An antibody Fv against YfcL, edit by edit

An aspartate on a helix of the target, the YfcL protein, sat against the third heavy-chain loop of the starting antibody Fv, with hydrogen-bond partners and nonpolar side chains gathered around it. All structures and effects on binding here were computed predictions, and none was measured.

Target sequence: MKNTLKSIQYGMLDCIEGEEEPAYTADDVTACITLLLEFMSTMESSEQTITTSTDHVDTLIVSLNTLNEECHNDLIAADEREEIRQFIEKVLLSAQVEMTMAVWPE

Starting binder: VH: QVQLVQSGAEVKKPGSSVKVSCKASGGTFTRYYIHWVRQAPGQGLEWIGRIDLSSGTTNYNQKFKGRATITADKSTSTAYMELSSLRSEDTAVYYCARQLEYTGTLGTYWGQGTLVTVSS VL: QIQLTQSPSSLSASVGDRVTITCSASSSDSPVYWYQQKPGKAPKAWIYYASFQYSGVPSRFSGSGSGTDYTLTISSLQPEDFATYYCQQIYDNPPTFGGGTKVEIK

Backbone model:
Amino acid sequence: MKNTLKSIQYGMLDCIEGEEEPAYTADDVTACITLLLEFMSTMESSEQTITTSTDHVDTLIVSLNTLNEECHNDLIAADEREEIRQFIEKVLLSAQVEMTMAVWPE
Amino acid sequence: QVQLVQSGAEVKKPGSSVKVSCKASGGTFTRYYIHWVRQAPGQGLEWIGRIDLSSGTTNYNQKFKGRATITADKSTSTAYMELSSLRSEDTAVYYCARQLEYTGTLGTYWGQGTLVTVSS
Amino acid sequence: QIQLTQSPSSLSASVGDRVTITCSASSSDSPVYWYQQKPGKAPKAWIYYASFQYSGVPSRFSGSGSGTDYTLTISSLQPEDFATYYCQQIYDNPPTFGGGTKVEIK
């Protein structure tokens, strides 16, 4: 799962490499990856139910949307949403929670 | 691009005060902290305190509480660190660093440093 | 407050050598962060969340560890890696740094 996050990080950083006026910075990428890492740590730290997992996913999505809005919605676009959605599902599977992330609201 | 630009070097006498500025520009602006860290010649890094630039809330290393005052001017995105009752042990390079909300680090962006020399 | 103990305080090694620097925390609240500092320059963010390279950090640098024990490894030391390396935690107040490890090239 950490390799998935390193792939997401690389993609986000590559999008801004060499740009004079990038839409987001390397610190914004670090903030995004840290939110995902903290979600994974939370899911690993205790037993989870569908209810607690839904709450953790909802909290994560709110934080990611807030960060993205600060980045003019350019940090997390459709490709990044799909990658992050796949990461969330891997974490849920690893925590043995049988749920599917339904829709990522924009 | 995010840049942190600090005020210039200072030479001070013991017992006086110094105020160092740190102007931030570029990047996202809604929520971040400015941290102050110092480094005495040949020594390691020592955290002084931080300010939430949006709310003005501050936190200090207990070692400096009562002598250090961190303030900010939100309209110019400038943070200030004032250290009073200066002693020769306060001779150091003073750095500011930006931490974005949601990160667990002082930040990727550091100022160039401000040398403060306290000599009698 | 959390104390970070770095080892060694200094070392000399040859170009091409594998170098390992350790950081031990007095309690296990969060992963550590690493900075590189060259003489006369501000520290640079190097590794975040124990094992993620910041933008522009060469792949020969890797971080690892969990709990209280963390390492920074340079797989093949290069002349430009001459610097002092600091570990740091910010989760517990006050933020603290390790004492630093000075790496010299023979």

Numbering runs sequentially along each chain, not by an antibody scheme. Binder residues are marked heavy or light, and the parent sequence means the best design at that point.

The aspartate was target Asp27. It hydrogen-bonded to heavy Thr108, with heavy Leu100 and Tyr109 resting against it. Light Tyr48 and the neighboring CDR-L2 covered a second patch, which included target Gln9, Ile33 and Leu37.

In trial 1, heavy T28Y + heavy L100Y + light Q53Y seemed to hurt predicted binding badly. Heavy Thr28 in CDR-H1 had grazed target Glu70, heavy Leu100 had lain against target Asp27 and Asp28, and the backbone of light Gln53 had hydrogen-bonded to target Gln9. With three bulky tyrosines added, the binder could not be placed reliably, so there were no new contacts to show which edit was responsible. The edits were dropped.

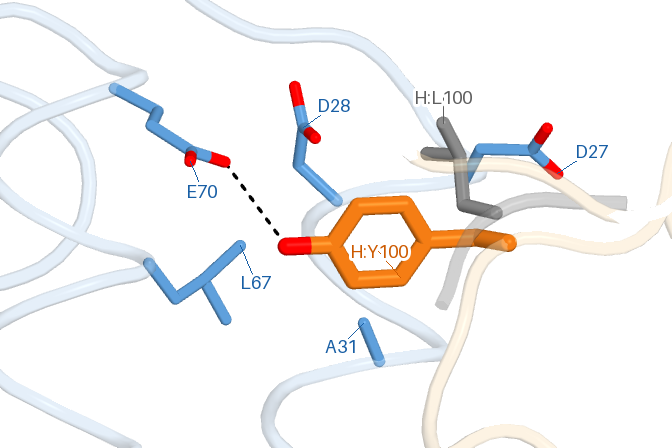
Heavy L100Y near target Asp27, Asp28 and Glu70, with the old side chain gray, the new one orange and target residues blue. In every panel, a dashed line is a polar contact in that particular model; a bond that most other predictions lack is treated as absent in the text.

In trial 2, applying heavy Y102W + light Y48T + light S55H sent predicted binding sharply down. Heavy Tyr102 had touched target Leu35, and light Ser55 target Leu13. Light Tyr48, a framework residue, had hydrogen-bonded to target Gln9 while covering Thr30 and Ile33. Threonine was probably too short to do both jobs, but the variant had no dependable pose and the edits could not be separated. The parent sequence stayed.

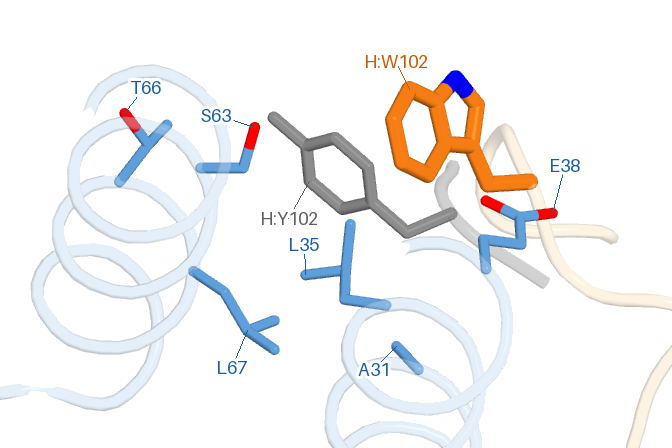
Heavy Y102W, overlaid on the earlier design's pose, near target Leu35, Ser63 and Leu67.

After heavy Y102H + heavy G107K in trial 3, the computed affinity was much lower. Both edits lay in CDR-H3, where the tyrosine had leaned on target Leu35 and the glycine had just reached target Asp27. No convincing complex emerged, and the pair was discarded. Histidine may have offered the leucine too little nonpolar surface, or lysine may have crowded the loop despite a charge suited to the aspartate.

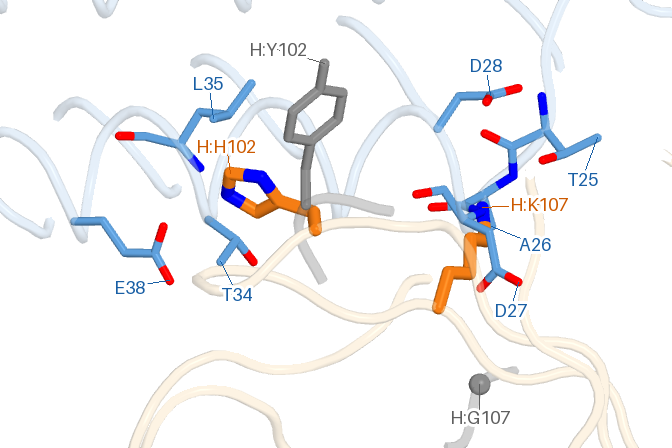
Heavy Y102H + heavy G107K, overlaid on the earlier design's pose, near target Asp27, Asp28 and Leu35.

In trial 4, light D29E appeared inconsequential for modelled binding. Neither acidic side chain at this CDR-L1 position held a lasting contact with the target. Elsewhere, heavy Arg31 gained a salt bridge to target Glu70 and heavy Thr108 settled against target Asp27, but these brought no clear advantage, and the edit was not kept.

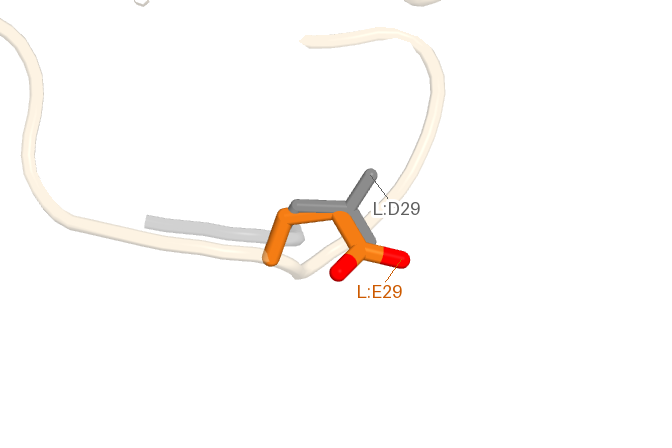
Light D29E, with no target residue close enough to draw.

In trial 5, heavy F29H raised affinity in silico. The phenylalanine in CDR-H1 had made no consistent target contact, whereas histidine hydrogen-bonded to target Asp28. Histidine keeps a flat ring but adds nitrogens that can donate to a carboxylate, which plausibly suited this acidic patch. The backbone of heavy Thr30 also bonded to target Glu70, heavy Arg98 formed a salt bridge with target Asp27, and light Tyr54 met target Ala26, while light Gln53 lost its bond to target Gln9. This variant became the parent sequence.

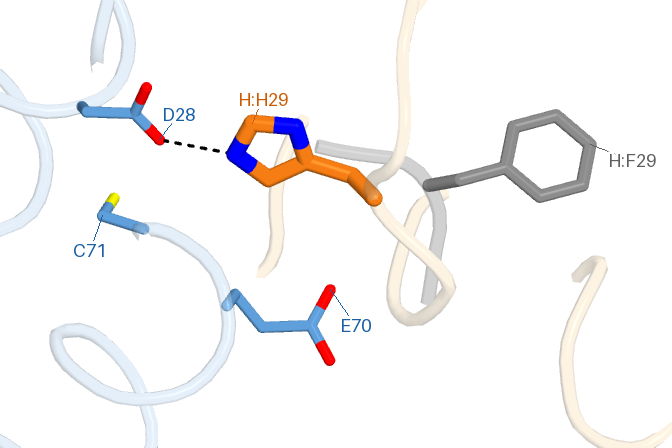
Heavy F29H beside target Asp28, Glu70 and Cys71.

In trial 6, light V32P seemed to hurt predicted binding. This CDR-L1 position did not engage the target before or after. Light Tyr49 lost its contact with target Glu38, although heavy Tyr102 gained one with target Ala31. Proline restricts the backbone and removes an amide hydrogen, so it may have disturbed the support for nearby interface residues. Valine was retained.

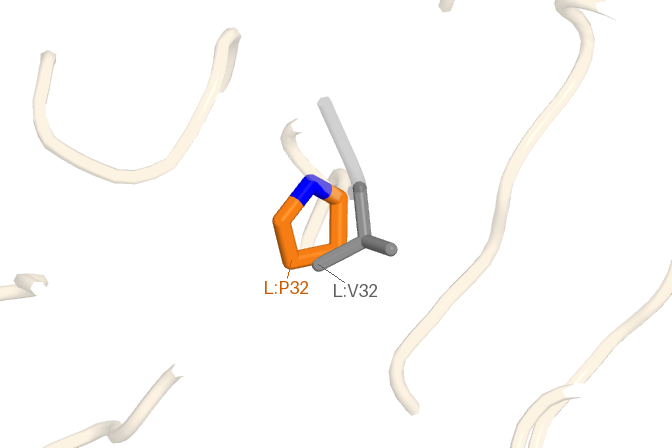
Light V32P, with no target residue within drawing distance.

When heavy T108S + light A50T was applied in trial 7, predicted binding went up. Heavy Ser108 preserved the backbone and side-chain hydrogen bonds to target Asp27, so these did not appear to need threonine's methyl group. Light position 50 had no steady target contact in either form, but its neighbor, light Tyr49, now reached target Thr34, and heavy Tyr102 reached target Ala31. Neither edit could be credited alone, and both were carried forward.

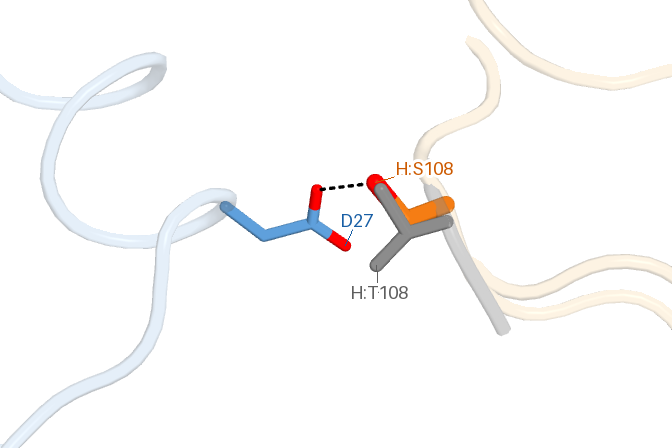
Heavy T108S beside target Asp27.

After heavy R98G + heavy G107L in trial 8, the modelled affinity was far lower. The salt bridge from heavy Arg98 to target Asp27 vanished, as did the faint contact that heavy Gly107 had made there, and neither replacement engaged the target. The binder shifted, costing heavy Thr28 and Thr30 hydrogen bonds to target Glu70 and parting heavy Thr28 from target His72. Losing the charge pair was a plausible cause, though leucine could also have strained the loop. Neither edit was kept.

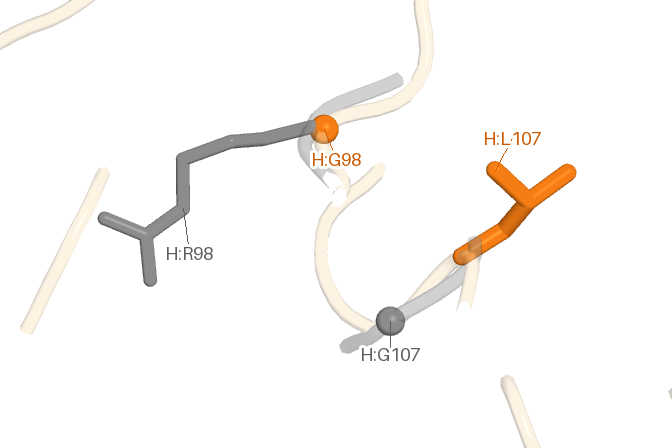
Heavy R98G + heavy G107L, with the old binder overlaid on the new pose and no target residue close enough to draw.

In trial 9, heavy T30V + heavy L100Y + light F52E appeared strongly unfavorable to computed binding. Heavy Thr30 had hydrogen-bonded to target Glu70, partly through a hydroxyl that valine lacks, and heavy Leu100 had rested on target Asp27 and Asp28. Light Phe52 had nestled among target Leu5, Lys6, Ile33 and Leu37, a mostly nonpolar setting where burying glutamate would probably be costly. The variant's pose was too uncertain to check these explanations, and the parent sequence stood.

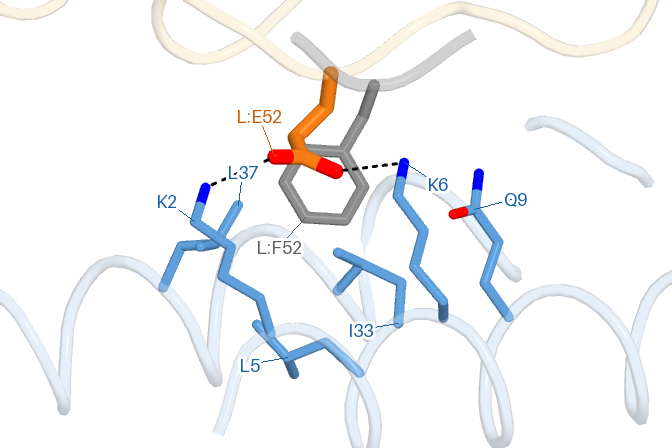
Light F52E among target Leu5, Lys6, Ile33 and Leu37.

In trial 10, light Y48Q + light Q53W greatly lowered affinity in silico. Light Tyr48 had spanned target Gln9, Thr30 and Ile33, while light Gln53 by now only brushed target Gln9. No reliable placement was found, and the pair was dropped. Glutamine can hydrogen-bond but lacks a ring's broad face, so the result fitted a need for the tyrosine, as in trial 2, although the added tryptophan could equally have interfered.

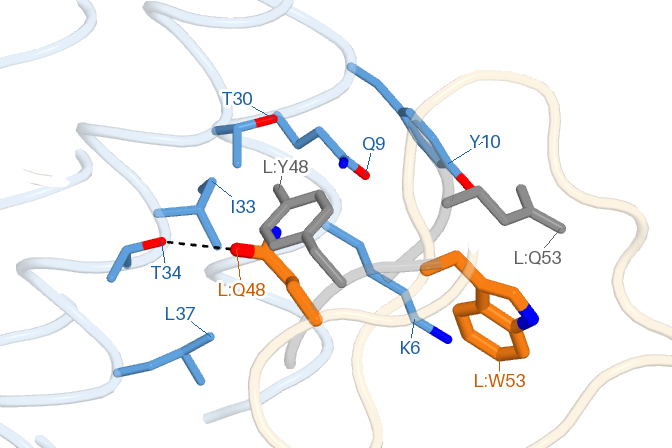
Light Y48Q + light Q53W near target Gln9, Thr30 and Ile33.

In trial 11, heavy L53M + light P94I + light P95L seemed to help predicted binding. None of these positions, in CDR-H2 and CDR-L3, kept a contact with the target before or after. Light Tyr49 gained a hydrogen bond to target Glu38, while heavy Arg31 lost its salt bridge to target Glu70 and heavy Tyr102 left target Ala31. These mixed changes did not explain the improvement. All three edits entered the parent sequence.

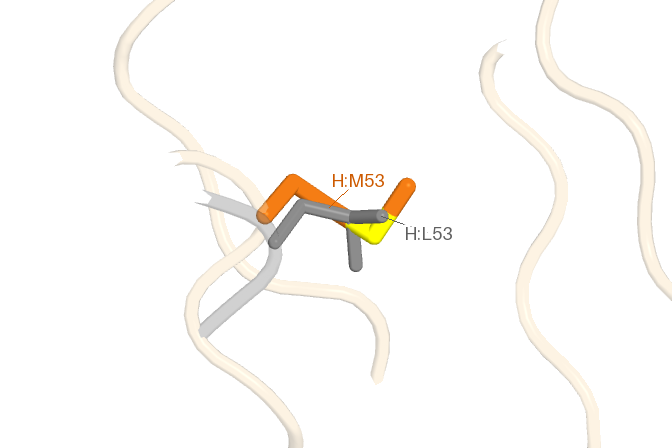
Heavy L53M, with no target residue near enough to show.

With heavy H29R applied in trial 12, predicted binding went down. Histidine had hydrogen-bonded to target Asp28 and lain against Glu70. Arginine formed salt bridges with both, and heavy Arg31 regained its bridge to target Glu70 while losing touch with Thr66. Exposed salt bridges must repay the cost of shedding water and ordering a flexible side chain, so the compact polar ring may have been the better fit. Histidine stayed.

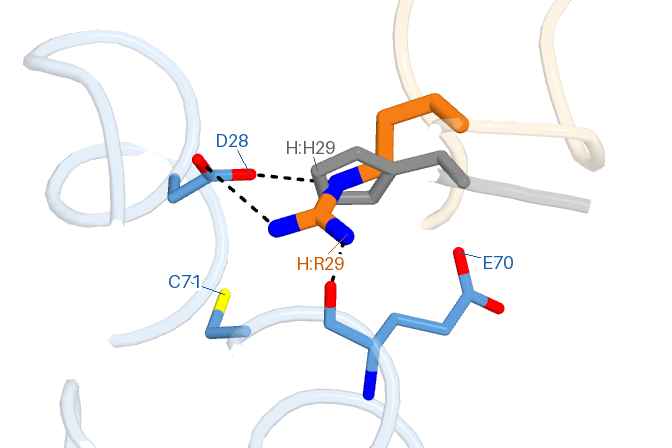
Heavy H29R beside target Asp28, Glu70 and Cys71.

After heavy L100Y + heavy G104A in trial 13, the computed affinity was lower. Tyrosine kept leucine's contacts with target Asp27 and Asp28, hydrogen-bonded to Asp28 and extended to Ala31 and Leu67. Heavy Ala104 skimmed target Thr34, where glycine had made no lasting contact. However, heavy Thr30 lost its hydrogen bonds to target Glu70, and heavy Arg31 left target Thr66. The local gains apparently came at the expense of CDR-H1, and the edits were set aside.

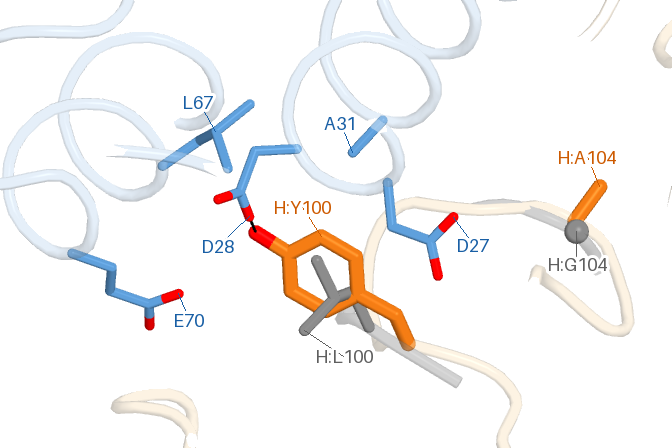
Heavy L100Y + heavy G104A near target Asp27, Asp28, Ala31 and Leu67.

In trial 14, heavy R31S appeared unfavorable to modelled binding. Arginine had stretched across target Thr66 and Glu70, whereas serine scarcely reached Glu70. Since the parent sequence had no salt bridge here, the loss suggested that arginine's length was useful in itself. A new hydrogen bond from light Tyr54 to target Thr30 did not make up the difference, and arginine was retained.

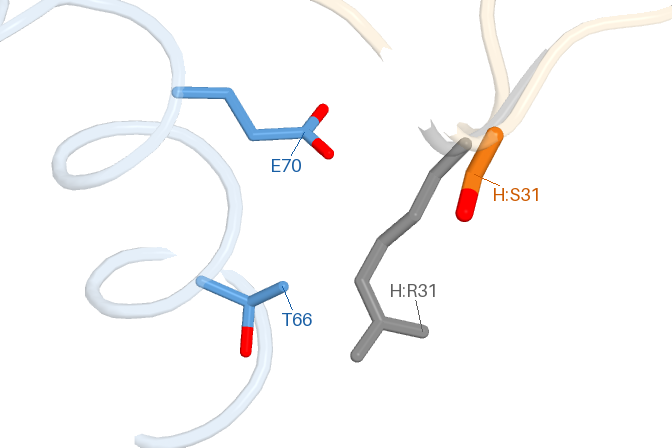
Heavy R31S beside target Thr66 and Glu70.

In trial 15, heavy L100I + heavy G104R + heavy Y109I lowered affinity in silico. Heavy Ile100 kept leucine's contacts and added target Ala31, but heavy Ile109 hardly met target Asp27, on which the tyrosine had rested. Heavy Arg104, replacing an unengaged glycine, formed a salt bridge with target Glu38, while light Tyr49 lost its hydrogen bond to that residue. The arginine may merely have displaced an existing partner, and the missing ring may also have mattered. The parent sequence was unchanged.

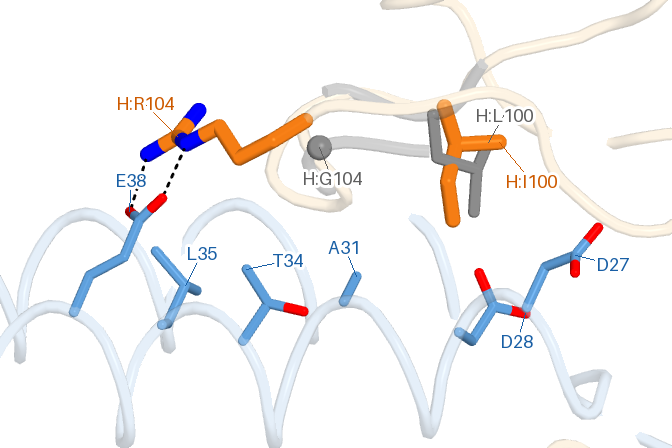
Heavy L100I + heavy G104R near target Asp27, Asp28, Ala31 and Glu38.

In trial 16, heavy L100Y alone seemed to hurt predicted binding severely. Tyrosine gave up leucine's place on target Asp27 and Asp28, lay against Ala31 and Leu67, and hydrogen-bonded to Glu70. As in trial 13, heavy Thr30 lost its bonds to target Glu70 and heavy Arg31 left target Thr66. The repeated loss suggested that this large ring could not fit without unseating CDR-H1, and leucine was kept.

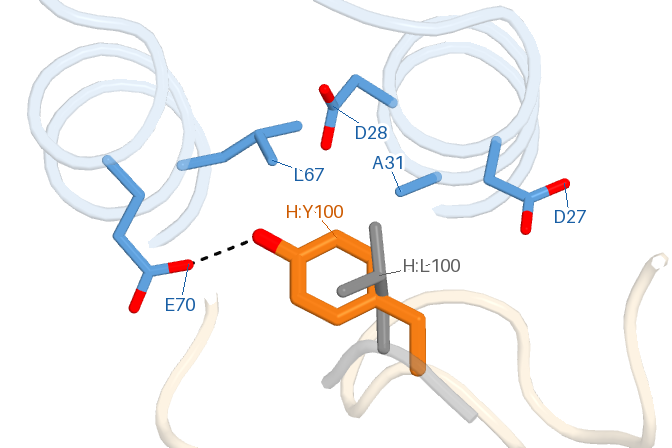
Heavy L100Y near target Asp27, Asp28, Ala31, Leu67 and Glu70.

The best design overall came from trial 11. It carried heavy F29H + heavy L53M + heavy T108S + light A50T + light P94I + light P95L and was predicted to bind far better than the start, with a confidently modelled interface.

Final binder: VH: QVQLVQSGAEVKKPGSSVKVSCKASGGTHTRYYIHWVRQAPGQGLEWIGRIDMSSGTTNYNQKFKGRATITADKSTSTAYMELSSLRSEDTAVYYCARQLEYTGTLGSYWGQGTLVTVSS VL: QIQLTQSPSSLSASVGDRVTITCSASSSDSPVYWYQQKPGKAPKAWIYYTSFQYSGVPSRFSGSGSGTDYTLTISSLQPEDFATYYCQQIYDNILTFGGGTKVEIK

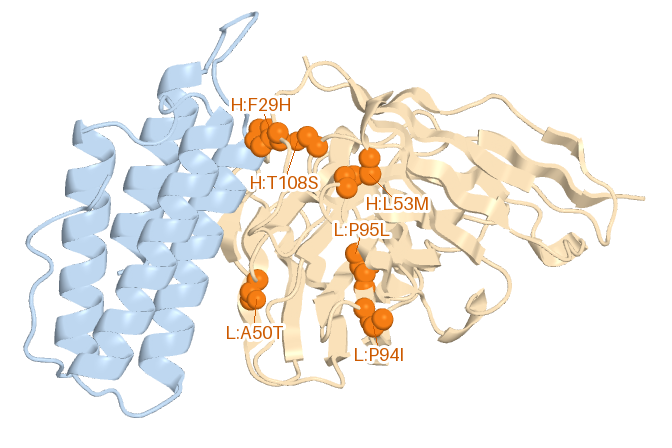
The whole final complex, with the target pale blue, the binder pale orange and side chains that differ from the start as orange spheres.

The predictions favored a heavy chain that met the target's acidic residues with well-placed polar groups. At target Asp27, this meant a positive charge at heavy Arg98 and a small hydroxyl at heavy Ser108, flanked by heavy Leu100 and Tyr109. Around target Asp28 and Glu70, it meant the polar ring of heavy His29, hydrogen bonds from heavy Thr28 and Thr30, and the long side chain of heavy Arg31. Aromatic rings covered much of the rest: heavy Tyr102 on target Leu35 and Leu67, light Tyr48 on target Gln9 and Ile33, light Tyr49 on target Leu37 and Glu38, light Phe52 in the nonpolar patch by target Leu5, and light Tyr54 at target Asp27.

Single edits in the predictions argued against tyrosine at heavy 100, arginine at heavy 29, serine at heavy 31 and proline at light 32. Combined edits argued, less firmly, against enlarging heavy Gly107, removing heavy Arg98 or replacing the interface aromatics. Overall, the predictions favored keeping CDR-H1, CDR-H3 and CDR-L2 seated together over adding bulk or salt bridges at any one position.